The target is the terminase small subunit from Bacillota.

Target sequence: MANNEIRNQQKDFVKHYLALRKKNATQAAINAGYSEKTASSQASQLLKNPKVLEYLKSEEEALTQALWDEFTFDALEARKVLYEVMSDPMSKDSDRLAAAKDLLDRAGFKSADKVEYSGKDGEPVTFKIEL

Starting minibinder sequence: SKERRRLLIYFARVLAKAYEMQQSGAADNKEGPKKLLKMLKKAYKKSKDFPKFREYFKERIDRLEEIIDLM

This is the structural model for those sequences.
């Protein structure tokens, strides 16, 4: 869990350290406003500080989770696009068939009727992607 | 539109892989994310004629590479 008791300069160090992909702690300290003359020592001390390490872990987890949340949101949006292709009589038959197959595969053999039926009466229907 | 269909199917598979990794904890090592990265790069190559898809894939590739470097 993040510890909010660390100073703003320590938080800035963490942000710059992550921006440098954890490959140059001294430069991260310089970027955070620590003296260039002591930046190497300050960076070493920061990376030994338990509160700084806790904040670093929290920020790493937030970056990772944000990407995975966006992939999850994108999967739900992609389902809507596939449904629109399947349902549009102006779509090519092969495109409609491919969209229908993908929606059935994602629903784990549940019928497309069930998906369409549930979505028409104002109640949201969400399906997990299954491969 | 044959190219568009193939891209949509491949895109759905990329997203399903990302979802599986999140659910199973396979994102805890580099193997899963590296496989997803390869899939995104392949989608990027396939999206030449579809600028919005191309921009999307590039952005996700860049962010995933950053996360792999952090692991």
């Amino acid at each position: 869990m993040a510890n909010n008791e660390i100073r703003n300069q320590q938080k800035d160090f963490v942000k710059h350290y992550l921006a440098l992909r954890k490959k140059n702690a001294t430069q991260a300290a310089i970027n955070a406003g620590y003296s260039e003359k002591t930046a190497s020592s300050q960076a070493s001390q920061l990376l030994k500080n338990p509160k700084v390490l806790e904040y670093l872990k929290s920020e790493e987890e937030a970056l990772t989770q944000a990407l995975w949340d966006e992939f999850t949101f994108d999967a739900l949006e992609a389902r809507k696009v596939l449904y629109e292709v399947m349902s549009d009589p102006m779509s090519k038959d092969s495109d409609r068939l491919a969209a229908a197959k993908d929606l059935l595969d994602r629903a784990g053999f549940k019928s497309a009727d069930k998906v369409e039926y549930s979505g028409k009466d104002g109640e949201p229907v969400t399906f997990k992607i299954e491969l | 539109s044959k190219e568009r269909r193939r891209l949509l199917i491949y895109f759905a598979r990329v997203l399903a892989k990302a979802y599986e990794m999140q659910q199973s904890g396979a994102a805890d090592n580099k193997e899963g994310p590296k496989k997803l990265l390869k899939m995104l790069k392949k989608a990027y190559k396939k999206s030449k004629d579809f600028p919005k898809f191309r921009e999307y894939f590039k952005e996700r590739i860049d962010r995933l590479e950053e996360i792999i470097d952090l692991m």

All structures and effects on binding described here are computed predictions, not measurements.

## Variant 1: position 33

The swap p.Pro33Lys, in binder helix 2, is predicted to be advantageous and gives the current lead. Proline makes no steady target contact, whereas lysine lies against target Trp68. The pose shifts: binder Arg13 and Glu20 form salt bridges with target Asp102 and Arg106, respectively, while binder Gln22 loses its hydrogen bond to target Thr72. The benefit may reflect both this repositioning and the fit of lysine against an aromatic ring.

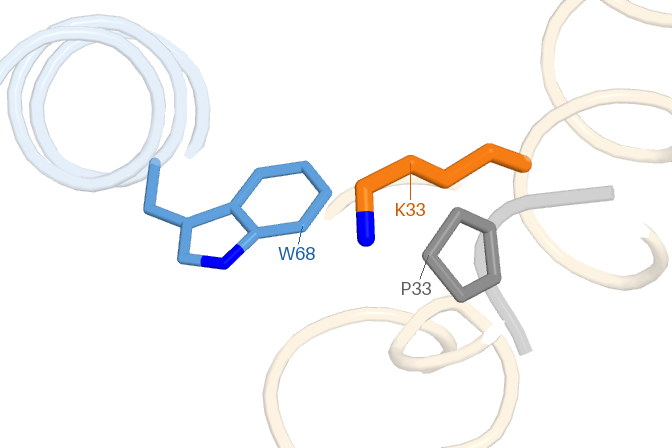
The p.Pro33Lys swap beside target Trp68, with the old side chain in gray, the new one in orange and the target residue in blue. These views use one predicted model apiece and draw its polar contacts as dashes; the text goes by what most predictions agree on, which may be fewer bonds.

## Variant 2: position 9

In helix 1, p.Ile9Tyr is predicted to be tolerated. Isoleucine contacts target Val85 and Asp95, while tyrosine meets target Leu82, Val85, Ala98 and Ala99. This largely nonpolar patch appears to accommodate a ring without rewarding it, and the current lead keeps isoleucine.

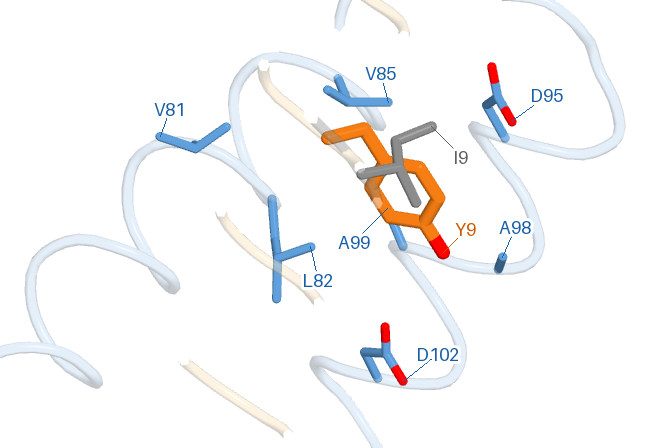
The p.Ile9Tyr swap among target residues including Leu82, Val85, Asp95, Ala98 and Ala99.

## Variant 3: position 40

The helix 2 swap p.Leu40Phe is predicted to be advantageous and is carried forward. Leucine only grazes target Phe71, but phenylalanine rests against it. Binder Tyr19 and Gln22 also gain contact with that ring, although binder Arg60 loses it. Better enclosure of the target's aromatic side chain plausibly explains the gain.

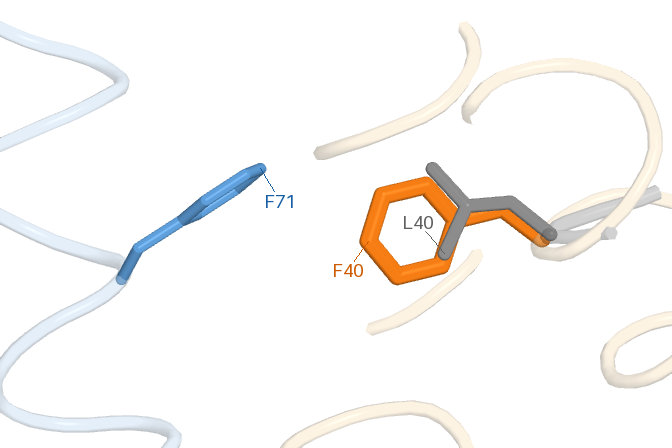
The p.Leu40Phe swap next to target Phe71.

## Variant 4: position 67

In helix 3, p.Ile67Lys is predicted to be strongly damaging and is not kept. Isoleucine sits against target Leu63 and Leu67, whereas the lysine variant cannot be placed reliably on the target. A charged group is probably a poor match for this hydrophobic surface.

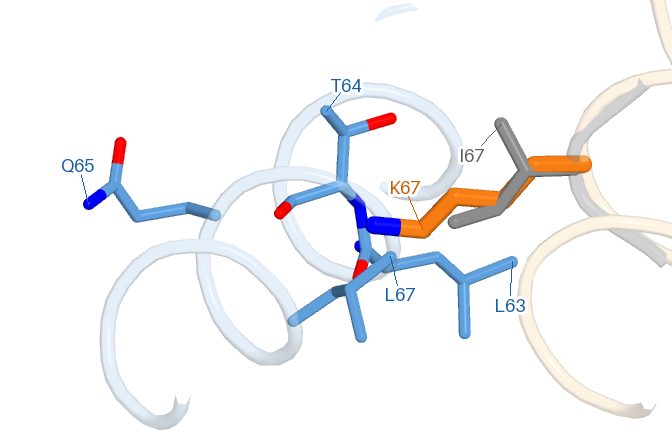
The p.Ile67Lys variant laid onto the earlier design's pose, with target Leu63, Thr64, Gln65 and Leu67.

## Variant 5: position 64

The swap p.Leu64Met, also in helix 3, is predicted to be tolerated, leaving the current lead unchanged. Both side chains contact target Leu67, suggesting that either medium-sized hydrophobic residue can serve here.

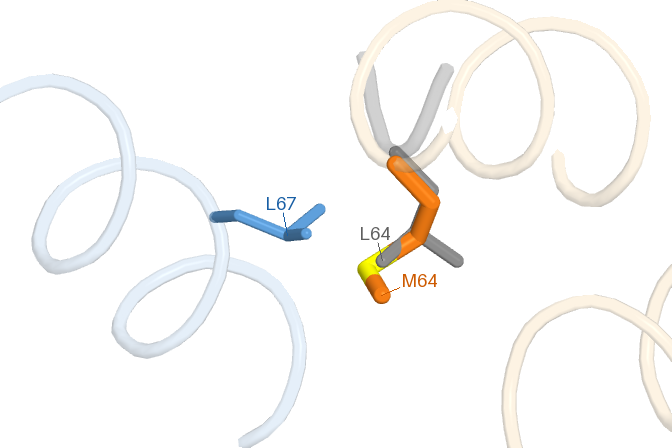
The p.Leu64Met swap beside target Leu67.

## Variant 6: position 15

The helix 1 swap p.Leu15Ile is predicted to be damaging, so leucine stays. Isoleucine preserves the contact with target Asp74 and adds target Ala78, so the contacts do not explain the decline.

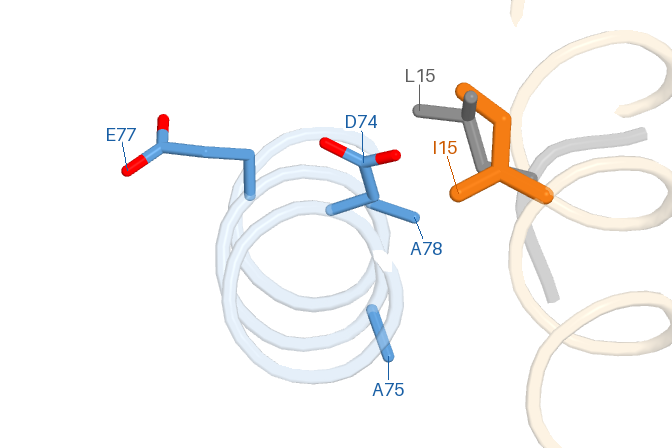
The p.Leu15Ile swap with target Asp74, Ala75, Glu77 and Ala78.

## Variant 7: position 2

Near the start of helix 1, p.Lys2Ser is predicted to be advantageous and joins the current lead. Lysine scarcely reaches target Asp95, whereas serine hydrogen-bonds to it and contacts target Lys92. The small hydroxyl side chain may help by engaging the acid without placing a positive charge near the target's lysine.

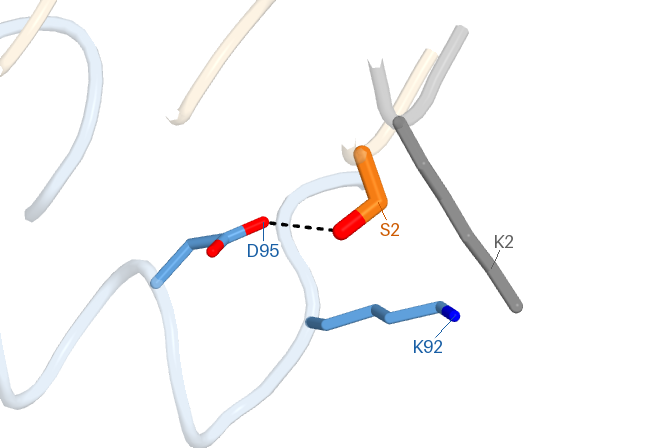
The p.Lys2Ser swap near target Lys92 and Asp95.

## Variant 8: position 63

In helix 3, p.Arg63Leu is predicted to be tolerated but is not adopted. Arginine hydrogen-bonds to the backbone of target Ala66 and leans on target Leu67. Leucine gives up the bond but lies against both residues, which may offset the loss.

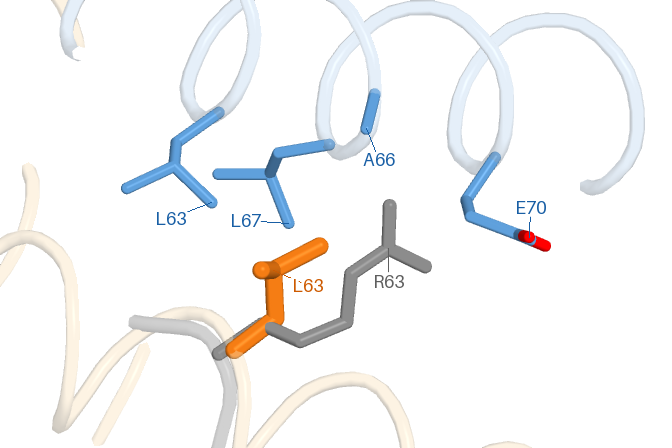
The p.Arg63Leu swap with target Leu63, Ala66, Leu67 and Glu70.

## Variant 9: positions 60 and 64

Together, the helix 3 swaps p.Arg60Val and p.Leu64Tyr are predicted to be severely damaging, and neither is retained. In the current lead, Arg60 forms salt bridges with target Glu70 and Asp74, and binder Leu64 touches target Leu67. The variant yields no dependable model of the complex. Lost charge pairing, crowding by tyrosine, or both could be responsible.

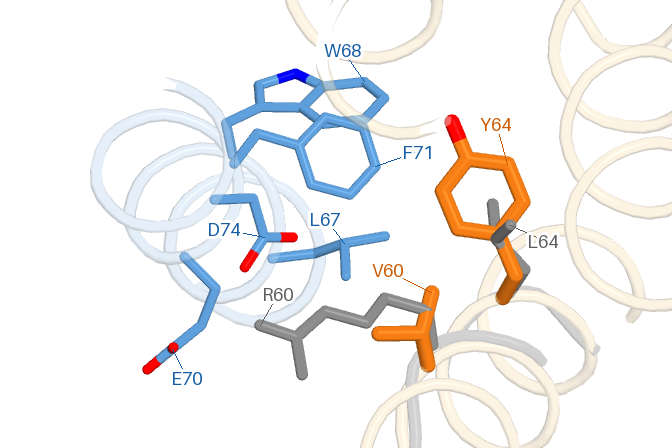
The p.Arg60Val and p.Leu64Tyr variant laid onto the earlier design's pose, with target Leu67, Trp68, Glu70, Phe71 and Asp74.

## Variant 10: position 18

The swap p.Ala18Met, in helix 1, is predicted to be strongly damaging and is discarded. Methionine still touches target Phe71, as alanine does, but contacts change along the helix. Binder Tyr19 reaches target Phe109, while binder Ser2 loses target Lys92 and Asp95, and binder Ile9 loses target Leu82. The longer side chain probably pushes the helix out of position.

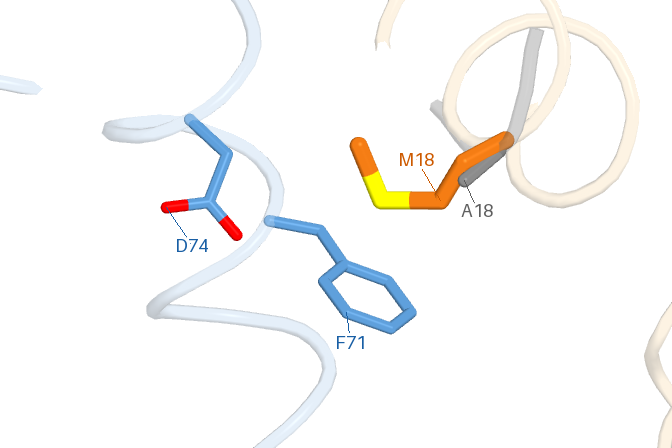
The p.Ala18Met swap near target Phe71 and Asp74, with the old binder laid onto the new pose.

## Variant 11: positions 17 and 22

Combining p.Lys17Ser and p.Gln22Tyr in helix 1 is predicted to be tolerated, and the current lead stands. Serine, like lysine, only brushes target Arg106. Tyrosine keeps glutamine's contacts with target Trp68 and Phe71, so both positions have the same partners as before.

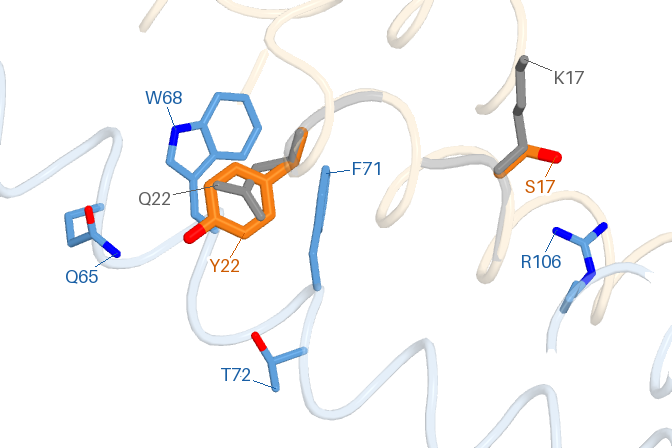
The p.Lys17Ser and p.Gln22Tyr swaps with target Gln65, Trp68, Phe71, Thr72 and Arg106.

## Variant 12: position 62

In helix 3, p.Asp62Glu is predicted to be tolerated and is not carried forward. Neither acid contacts the target consistently, which may be why the extra length matters little, even though some neighboring contacts are lost.

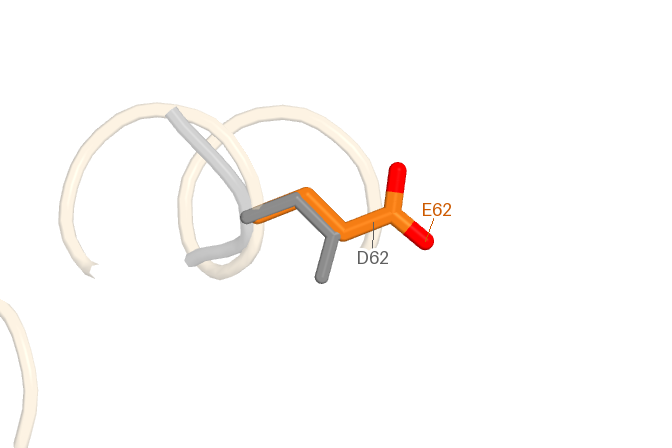
The p.Asp62Glu swap, with no target residue close enough to be drawn.

## Variant 13: position 66

The charge reversal p.Glu66Lys, in helix 3, is predicted to be tolerated. Both side chains lie against target Arg21, suggesting that this contact depends little on charge. Glutamate remains in the current lead.

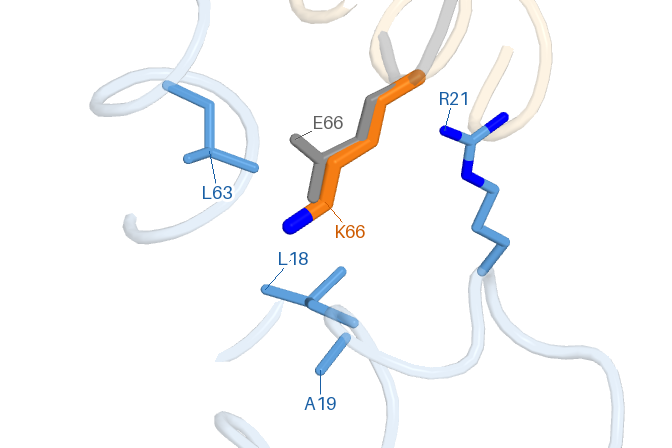
The p.Glu66Lys swap near target Leu18, Ala19, Arg21 and Leu63.

## Variant 14: position 36

The helix 2 swap p.Leu36Ile is predicted to be tolerated, without displacing the current lead. Leucine spans target Trp68 and Phe71, while isoleucine reaches only the latter. A new salt bridge between binder Arg63 and target Glu70 may partly compensate.

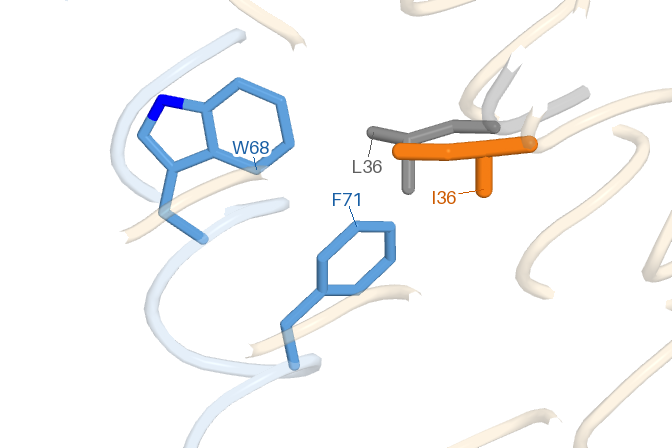
The p.Leu36Ile swap beside target Trp68 and Phe71.

## Variant 15: positions 5 and 56

Pairing p.Arg5Ala in helix 1 with p.Tyr56Ile in helix 3 is predicted to be advantageous, and both enter the current lead. Arginine forms a salt bridge with target Asp88, hydrogen-bonds to target Ser91 and touches target Met90 and Asp95; alanine keeps only the Asp95 contact. At binder position 56, a glancing contact moves from target Glu77 to Asp74. Binder Arg60 also settles against target Glu70 and Phe71. The contacts at the swapped sites do not explain the gain, and neither swap can be credited alone.

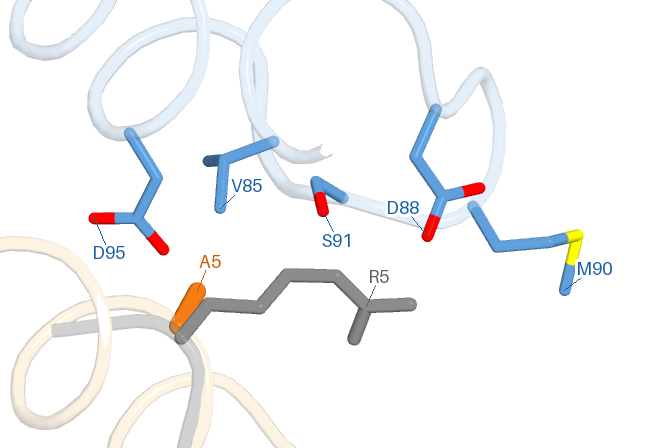
The p.Arg5Ala swap with target Val85, Asp88, Met90, Ser91 and Asp95.

## Variant 16: positions 5 and 53

Pairing p.Ala5Leu in helix 1 with p.Phe53Val in helix 3 is predicted to be severely damaging, and both are dropped. Leucine touches target Ser91 instead of Asp95, and valine loses phenylalanine's contact with target Val81. Binder Leu8 also parts from target Val81 and Val85, and binder Ile9 from target Ala99. Disrupted hydrophobic packing is a likely cause, though the share of each swap is unknown.

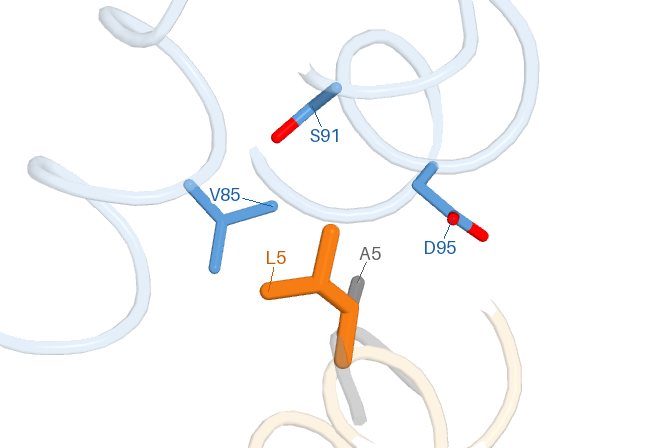
The p.Ala5Leu swap near target Val85, Ser91 and Asp95.

## Variant 17: positions 15 and 66

The combination of p.Leu15Pro in helix 1 and p.Glu66Phe in helix 3 is predicted to be tolerated but is not adopted. Proline keeps the contact with target Asp74 and adds target Ala78. Phenylalanine keeps target Arg21 and adds target Leu18, Ala19 and Leu63. Binder Lys52 loses its salt bridge to target Glu77. Since proline usually destabilizes helices, the broader packing of phenylalanine may mask a cost, but neither swap is tested alone.

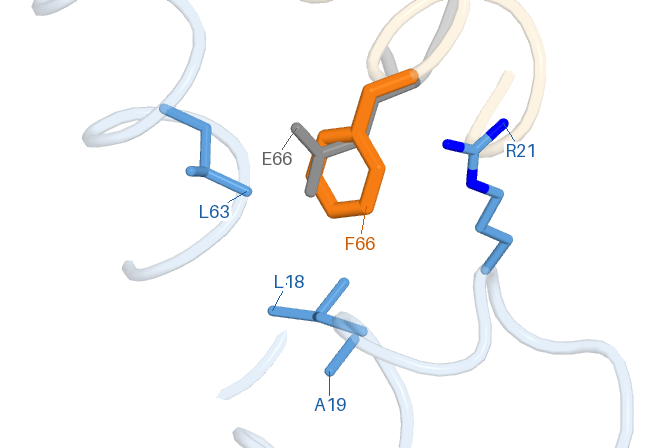
The p.Glu66Phe swap with target Leu18, Ala19, Arg21 and Leu63.

## Variant 18: position 18

In helix 1, p.Ala18Trp is predicted to be strongly damaging, so alanine stays. Tryptophan retains target Phe71 and adds target Asp74, but binder Tyr19, Ala27 and Leu36 lose contact with target Thr72, Trp68 and Phe71, respectively. As with methionine, bulk here seems to displace other parts of the interface.

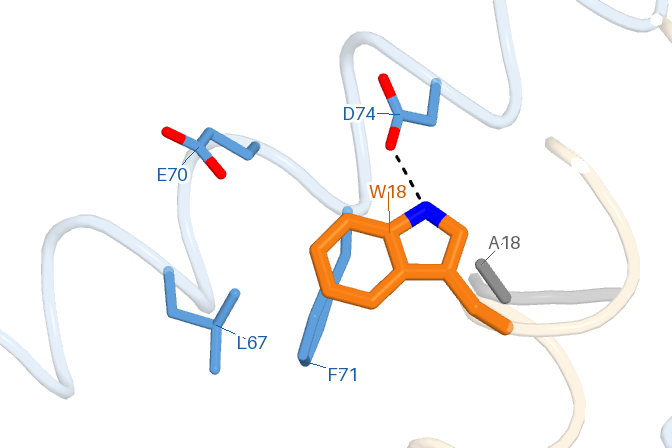
The p.Ala18Trp swap among target Leu67, Glu70, Phe71 and Asp74.

## What the predictions favor

The best design overall carries p.Lys2Ser, p.Arg5Ala, p.Pro33Lys, p.Leu40Phe and p.Tyr56Ile. It is predicted to be far better than the starting design, and its interface is modelled with confidence.

Final sequence: SSERARLLIYFARVLAKAYEMQQSGAADNKEGKKKLLKMFKKAYKKSKDFPKFREIFKERIDRLEEIIDLM

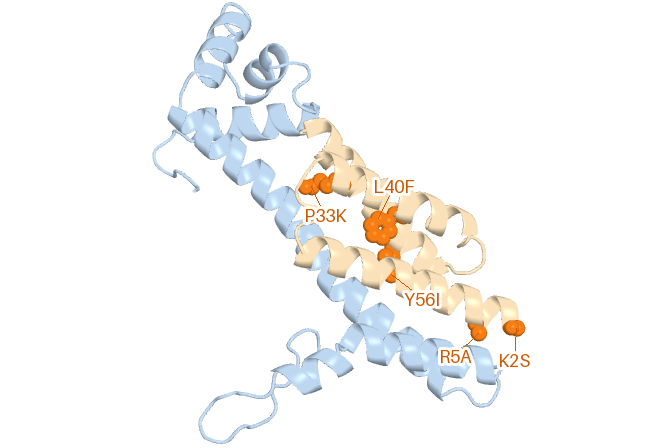
The whole final complex, with the target in pale blue, the binder in pale orange and side chains that differ from the start as orange spheres.

The predictions favor a binder that surrounds target Trp68 and Phe71, using lysine at binder position 33, phenylalanine at 40, an aliphatic residue at 36 and a small alanine at 18. Hydrophobic binder residues Leu8, Ile9, Ala12 and Phe53 cover the patch around target Val81, Leu82 and Val85, while binder Leu64 and Ile67 supply nonpolar side chains for the surface at target Leu63 and Leu67.

The favored polar contacts pair binder Arg60 with target Glu70 and Asp74, binder Arg13 with target Asp102, binder Glu20 with target Arg106, and binder Ser2 with target Asp95. Binder Ala5 and Ile56 are favored as a pair, and binder positions 62, 63 and 66 accept the alternatives tried.

The predictions argue against bulk at binder position 18, lysine at 67 and isoleucine at 15. They also disfavor combining p.Arg60Val with p.Leu64Tyr, or p.Ala5Leu with p.Phe53Val.